The target was an SgcJ/EcaC family oxidoreductase from Actinomycetes.

Target sequence: MSQRSKDEEAIKEILLSMARAWNAGDGAGYAAPFLDDANYISYDGQLAEGRQVIQDIHQMLFDGPLKGSKMDDQHHGDPKIHFLTDDSAVIISVGGVSFGESAETDPDRGSIVSLTAVRQGDTWKLASFQNTRRQAAYQH

Starting minibinder sequence: MELEELLEKIKEAFSKGKGKLYQINDKNWLMIVKFNPKSISTYVSLFTREGEQLSAHVYDEDELIEFVREAYKILMSQ

Computed backbone of the complex, before any changes:
């Protein structure tokens, strides 16, 4: 397996690991791939600065309003990965969240996400994350 | 949770600089947090799971209390 192929697999595994942490309600697991000083921009435009802040906010949400929400943790969604250097990449990922007990579909939870990843030694980490909520198309 | 009980809890969280999330009723939540530990402001949001929210960055306890009283009145009257 080429180094590029190994790097792509590592980045895709980060996305799957975050979905698994979300599904487990695990704020620490969700934040684990982030650099200590990473930036996280939520769908409503709030900038969280630092891995500890990312962890704490998501743990609060998982214990409350996001309890029972699910992401697809079996498929990475075929992200677009653009390597800027051998050690840095921009990732575009499309995903969504559903509530498995009360609804099959949550149309207000679709997202398109831009991430920036960097390699540190043998490990890839996230430097930034920006979530944009998808909007329904208008019809006339 | 009644407004005065909520205010007591959020004033304590604000004074300690701790992020907290409170469920007010079946539909409404309040989050108080610093998104940047070095910021002189604190974020407070009263919201529903569906995404309706009123939020502010507040700089002291008086601003916090004023915002929460108004947001509670607006969202809880619906």
């Amino acid at each position: 397996m080429s180094q590029r192929s190994k790097d792509e697999e590592a980045i895709k595994e980060i996305l799957l690991s975050m979905a698994r942490a979300w599904n487990a309600g695990d704020g620490a697991g969700y934040a684990a791939p982030f650099l200590d000083d990473a930036n996280y921009i939520s769908y409503d435009g709030q900038l969280a600065e630092g891995r500890q802040v990312i962890q704490d906010i998501h743990q609060m949400l998982f214990d409350g309003p996001l309890k029972g929400s699910k992401m697809d943790d079996q498929h990475h969604g075929d992200p677009k990965i653009h390597f800027l250097t051998d050690d840095s990449a921009v990732i575009i990922s499309v995903g969504g969240v559903s509530f498995g007990e009360s609804a099959e579909t949550d149309p207000d939870r679709g997202s398109i996400v831009s991430l920036t990843a960097v390699r540190q030694g043998d490990t890839w980490k996230l430097a930034s994350f920006q979530n944009t909520r998808r909007q329904a198309a208008y019809q006339h | 949770m009644e407004l005065e009980e909520l205010l007591e809890k959020i004033k304590e969280a604000f004074s300690k600089g701790k992020g907290k999330l409170y469920q007010i009723n079946d539909k409404n939540w309040l989050m108080i947090v610093k998104f940047n530990p070095k910021s002189i402001s604190t974020y407070v949001s009263l919201f529903t799971r569906e995404g309706e929210q009123l939020s502010a960055h507040v700089y002291d306890e008086d601003e916090l209390i004023e915002f929460v009283r108004e947001a509670y009145k607006i969202l809880m009257s619906q």

All structures and effects on binding were computed, not measured, and may be mistaken.

The first mutant carried L21D, in strand 1 of the binder, where the leucine lay against target M60 and P65. The replacement was predicted to be very harmful, and the starting design remained the template. The mutant could not be placed reliably on the target, probably because a charged carboxylate is costly to bury against nonpolar methionine and proline side chains.

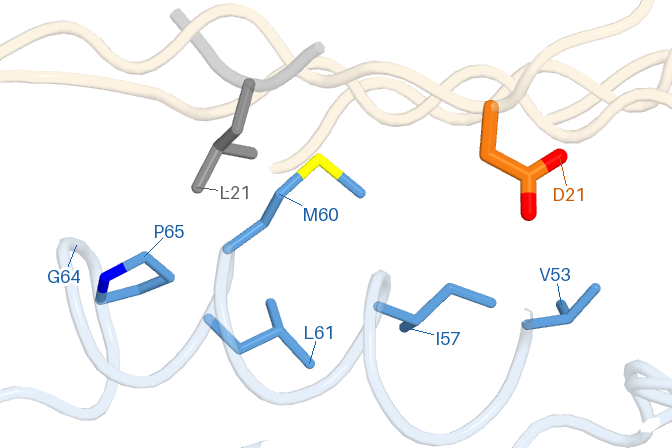
L21D laid onto the template's pose near target M60 and P65, with the old side chain in gray, the new one in orange and target residues in blue. Throughout, dashed lines are the polar contacts of just the one model drawn; the text counts only contacts that most of the models share.

E52V altered a binder loop residue that had no consistent partner on the target. Predicted affinity was higher, and this mutant became the template. V52 rested against target D44 and formed a backbone hydrogen bond to target Y43. Elsewhere, binder F47 reached target L61 and the backbone of binder E50 bonded to target R133, while binder Q53 lost its hydrogen bond to target D44. Removing a negative charge near that aspartate may have let the loop settle against the target.

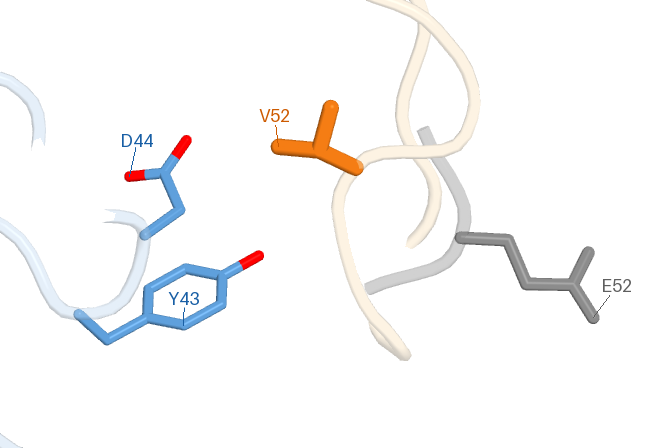
E52V beside target Y43 and D44, with the previous binder laid onto the new pose.

In strand 2, binder W29 covered the target loop residues G64 and P65. The predicted effect of W29L was strongly negative, and tryptophan was retained. No dependable binding arrangement emerged for the mutant. Glycine and proline offer a shallow surface well suited to a flat ring, and the smaller, branched leucine probably covered it poorly.

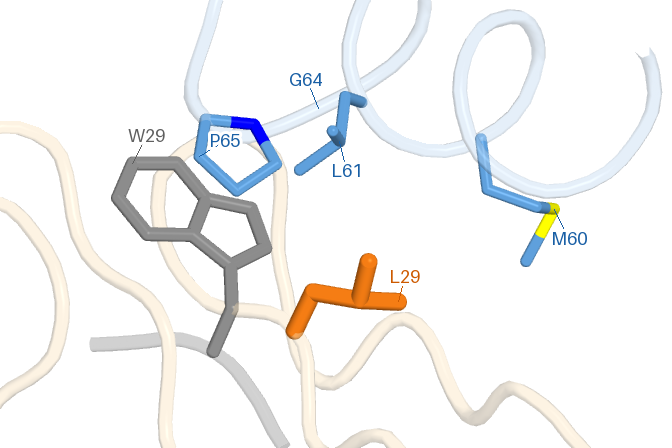
W29L with target M60, L61, G64 and P65.

W29V placed valine at the same binder position, opposite target G64 and P65. It was computed to be highly unfavorable and was set aside. The binder's placement was again uncertain, consistent with a need for more surface than a short aliphatic side chain could supply.

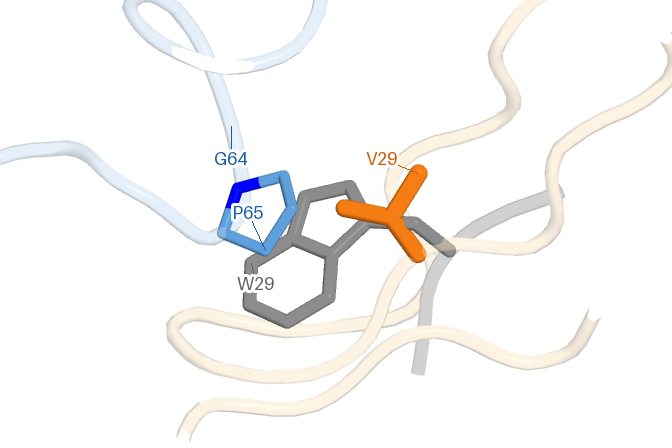
W29V next to target G64 and P65.

The H57T mutant replaced a histidine in binder strand 4 that hydrogen-bonded to target Q46. The change was predicted to be harmless, but it offered no gain and was not kept. T57 had no persistent target contact, and binder R49 lost its hydrogen bond to the backbone of target P65. Both bonds may have contributed little, as often happens when water can satisfy the same polar groups.

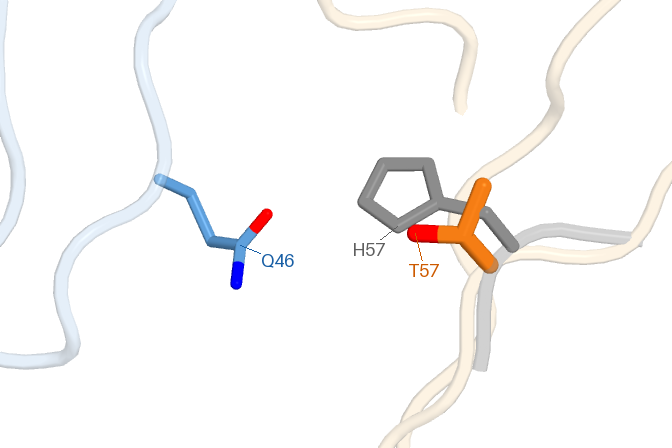
H57T near target Q46.

F35L changed a binder loop residue that touched target Q46, L47, A48 and I57 and made a main-chain hydrogen bond with the backbone of target E49. By the model, this mutant was much more likely to bind, and it became the template, now carrying E52V/F35L. L35 preserved the backbone bond but touched only target L47 and A48. The reduced contacts did not themselves explain the gain, although leucine may have fitted beside the target strand with less strain than the rigid ring.

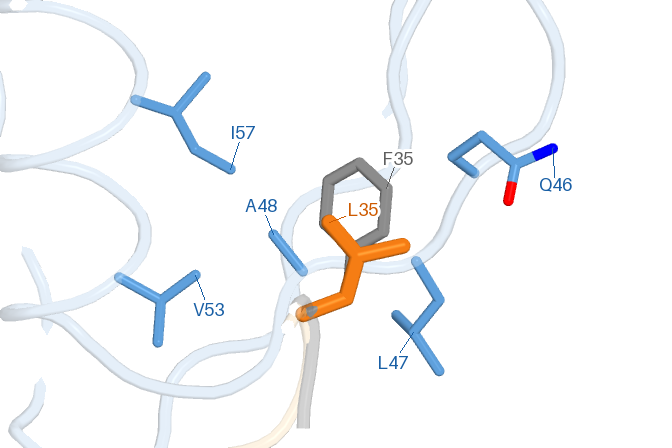
F35L among target Q46, L47, A48, V53 and I57.

On the new template, W29V again replaced the tryptophan lying over target G64 and P65. Predicted affinity was much lower, so the template stood. This time the binder could be placed, with V29 reaching only target P65. Binder M31 lost contact with target M60, and binder R49 no longer bonded to the backbone of target P65. Valine seemed too short to span the patch, even with leucine at binder position 35.

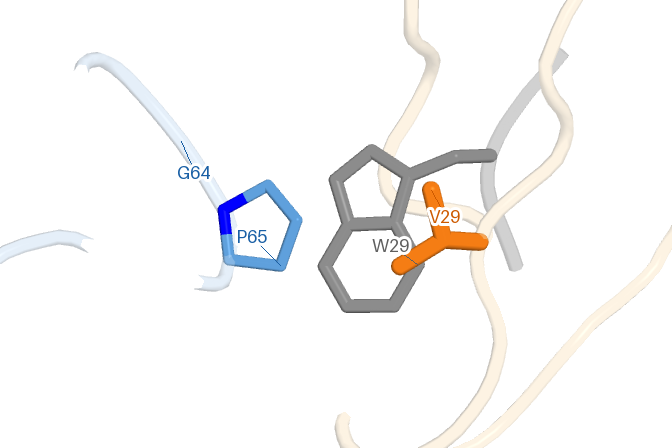
W29V in the E52V/F35L template, with target G64 and P65.

W29Y exchanged the same indole, in contact with target G64 and P65, for a phenol ring. The predicted effect was neutral, and W29 stayed in the template. Y29 maintained both contacts. Together with the leucine and valine mutants, this suggested that the position needed a broad aromatic face, which either tryptophan or tyrosine could provide.

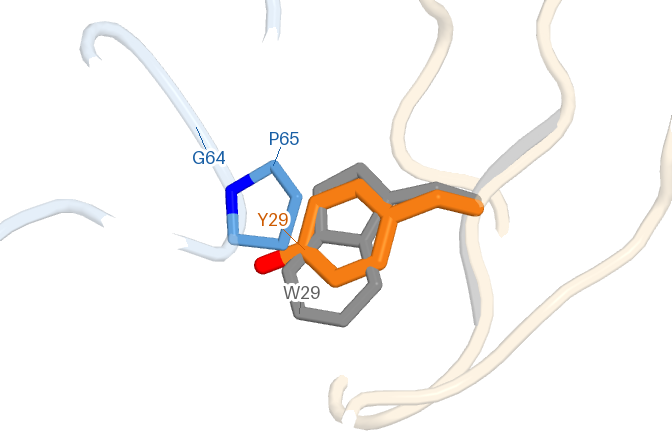
W29Y opposite target G64 and P65.

Binder L35, which touched target L47 and A48 and bonded to the backbone of target E49, was replaced in the L35W mutant. This was computed to be strongly unfavorable, and leucine was kept. W35 retained the backbone bond and added target Q46 and I57, the same extra partners that phenylalanine had reached. Both aromatic residues thus touched more of the target yet fared far worse than leucine, suggesting that bulky rings crowded this site.

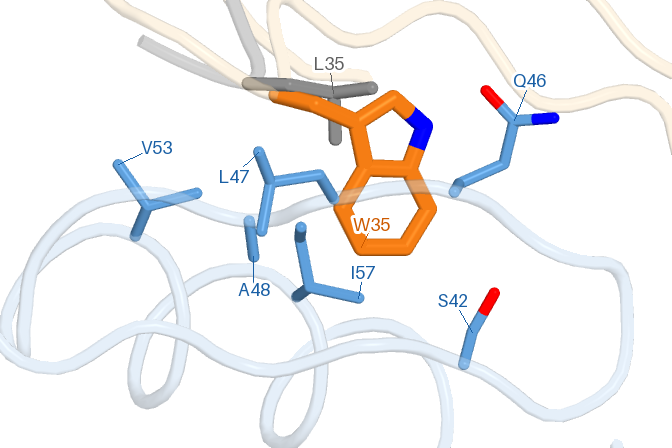
L35W with target Q46, L47, A48 and I57.

V33M lengthened a side chain in binder strand 2 that sat against I57 and M60 of a target helix. Predicted affinity was essentially unchanged, and the replacement was not carried forward. M33 kept both partners, but binder L21 parted from target P65, binder L35 parted from target A48, and binder Y43 lost a hydrogen bond to target D44. The helix surface appeared to accept either hydrophobic shape, with some adjustment elsewhere.

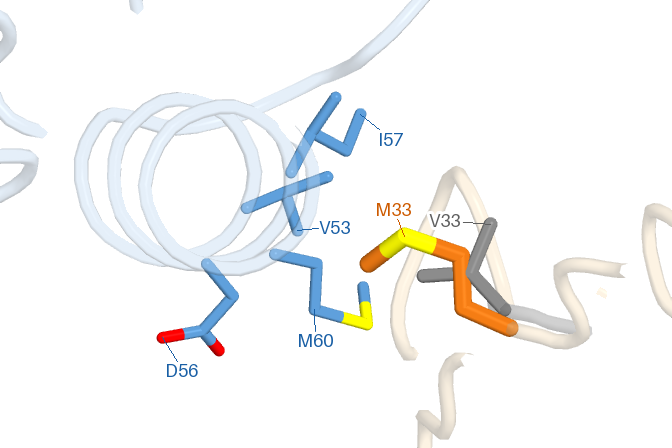
V33M alongside target V53, D56, I57 and M60.

In the V52N mutant, asparagine replaced the binder valine that touched target D44 and bonded through its backbone to target Y43. The mutant was about as likely to bind, by the model, and V52 was retained. N52 kept both interactions and added a hydrogen bond to target Y43. Binder M31 also reached target I57, while binder L21 lost target P65. Since valine and asparagine performed alike, their advantage over glutamate probably came more from the absence of negative charge than from hydrophobicity.

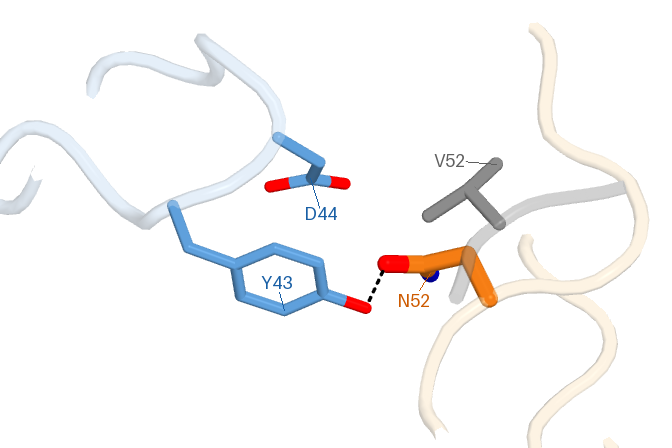
V52N beside target Y43 and D44.

R49E reversed the charge of a binder loop residue that lay against target F99 and hydrogen-bonded to the backbone of target P65. The reversal was computed to be neutral and was not adopted. The glutamate lost that bond but still touched target F99, and its backbone bonded to target R109. Binder M31 gained contact with target I57. A positive charge therefore seemed unnecessary here.

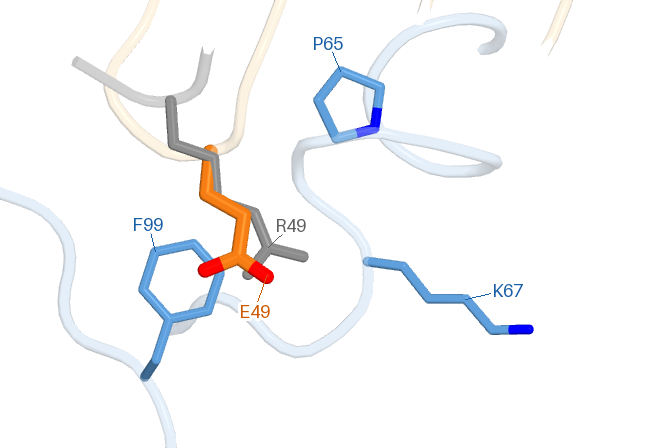
R49E near target P65, K67 and F99.

L21F introduced a ring in binder strand 1, where leucine met target M60 and P65. The predicted effect was large and negative, leaving the template unchanged. F21 still touched target M60 but contacted D63 and G64 in place of P65, and binder R49 lost its bond to the backbone of target P65. Taken with L21D, this implied that the site required leucine-like size and shape as well as nonpolar character.

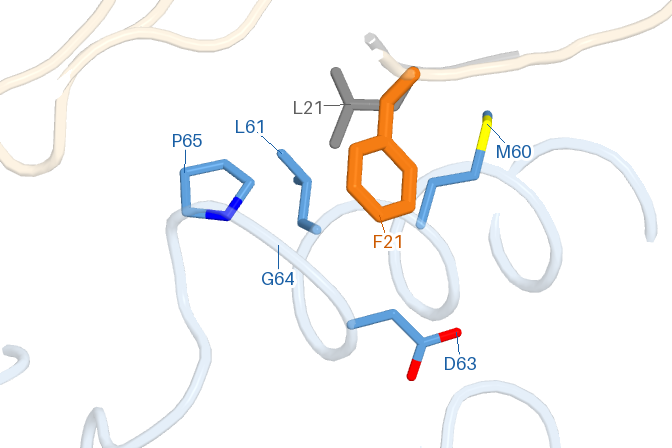
L21F with target M60, D63, G64 and P65.

R49G removed the binder side chain that touched target F99 and bonded to the backbone of target P65. Predicted affinity stayed about the same, and arginine remained in the template. G49 had only a backbone hydrogen bond to target R109. Binder M31 gained target I57, and binder L21 lost target P65. With arginine, glutamate and glycine all comparable, the side chain at this position probably mattered little.

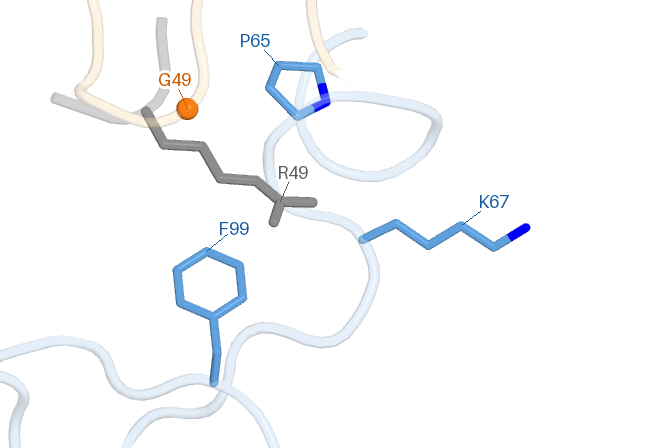
R49G near target P65, K67 and F99.

Binder K34, in strand 2, only grazed target V53. K34F was predicted to be very harmful and was discarded. F34 remained just as peripheral, but binder P37 lost contact with target V53, and binder V52 lost its backbone bond to target Y43. The residue's own contacts did not explain the result, which may have reflected a shift in the binder's shape or seating.

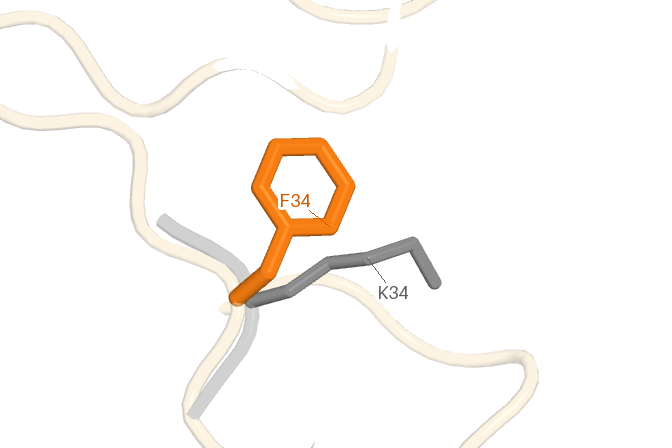
K34F, with no target residue close enough to be drawn.

F67V shortened a side chain in binder helix 2 that made no regular contact with the target. The replacement was predicted to be harmless, though without benefit, and F67 was kept. V67 likewise did not engage the target, so distance from the interface probably accounted for the tolerance.

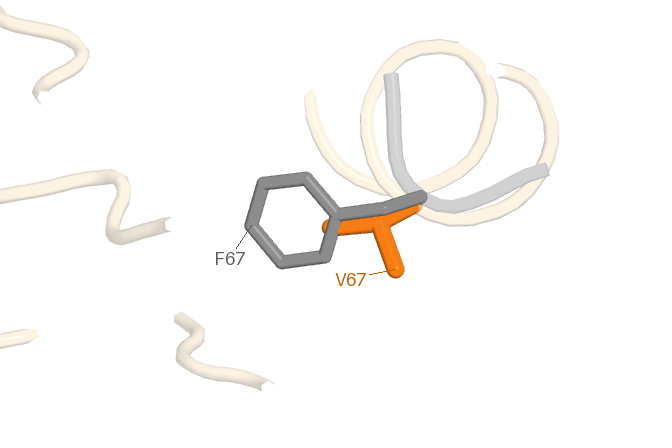
F67V, with no target residue near enough to appear.

The S55N mutant changed a serine in binder strand 4 that lightly brushed target Q46. Its predicted effect was negligible, and it was not taken forward. N55 made only marginal contact with target D44 and Q46, and binder V52 lost its backbone bond to target Y43. That bond therefore seemed dispensable, and its loss alone was unlikely to explain the K34F result.

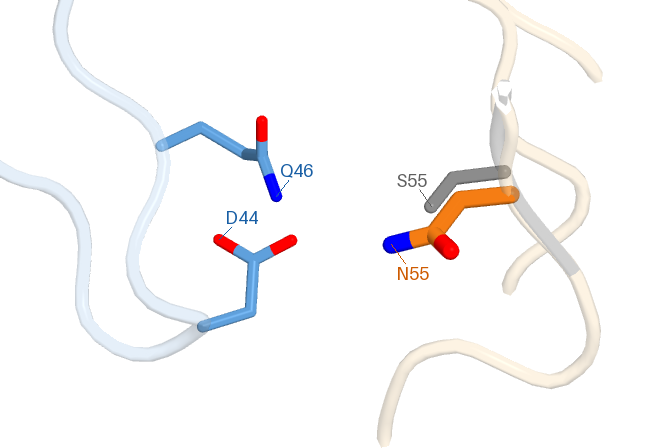
S55N next to target D44 and Q46.

F47Y added a hydroxyl to a ring in binder strand 3 that rested on target L61 and P65. The replacement was predicted to be helpful and was incorporated into the template. Y47 kept both partners, and binder M31 gained target I57, while binder L21 and R49 lost their interactions with target P65. No hydrogen bond from the hydroxyl to the target was seen, and the M31 contact had also appeared in neutral mutants, so the contacts left the gain unexplained.

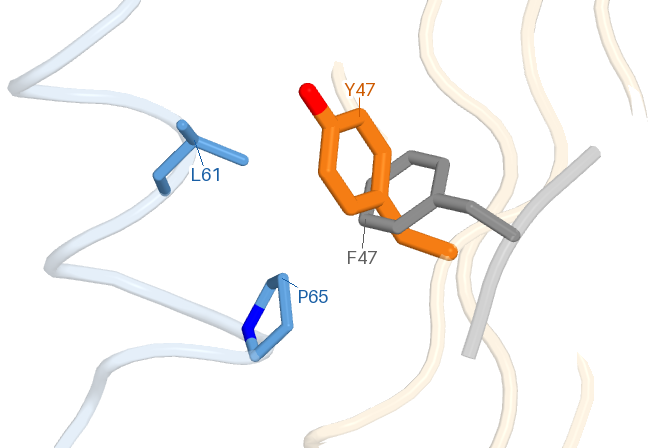
F47Y against target L61 and P65.

The best design overall was E52V/F35L/F47Y, which had a confidently modelled interface and much higher predicted affinity than the starting design.

Final sequence: MELEELLEKIKEAFSKGKGKLYQINDKNWLMIVKLNPKSISTYVSLYTREGVQLSAHVYDEDELIEFVREAYKILMSQ

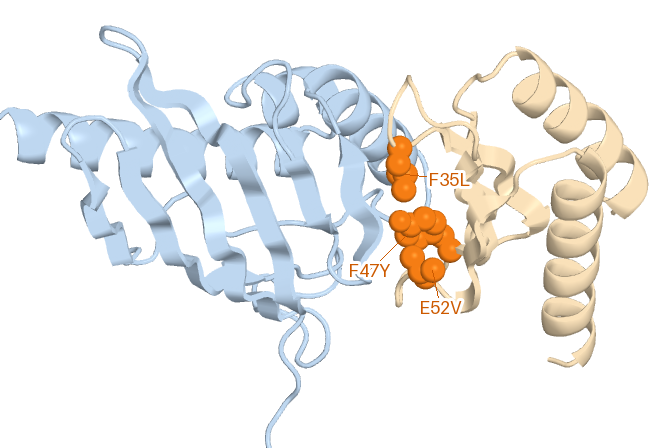
The whole final complex, with the target in pale blue, the binder in pale orange and the side chains that differ from the start as orange spheres.

The predictions favored a binder with a well-fitted hydrophobic face over target I57, M60 and L61 and the adjoining G64 and P65. On the binder, this meant leucine at 21, tryptophan or tyrosine at 29, valine or methionine at 33, and tyrosine in preference to phenylalanine at 47, with M31 also in contact. Beside target L47 and A48, they favored leucine at binder position 35, its backbone paired with that of target E49. Near target D44, they preferred an uncharged residue, valine or asparagine, at binder position 52. Binder N36, P37 and Y43 also met the target but were not varied, whereas the side-chain hydrogen bonds of binder R49 and H57 appeared optional. The binder features to avoid, by the model, were aspartate or phenylalanine at 21, smaller aliphatic residues at 29, phenylalanine in place of K34, bulky aromatic rings at 35 and glutamate at 52.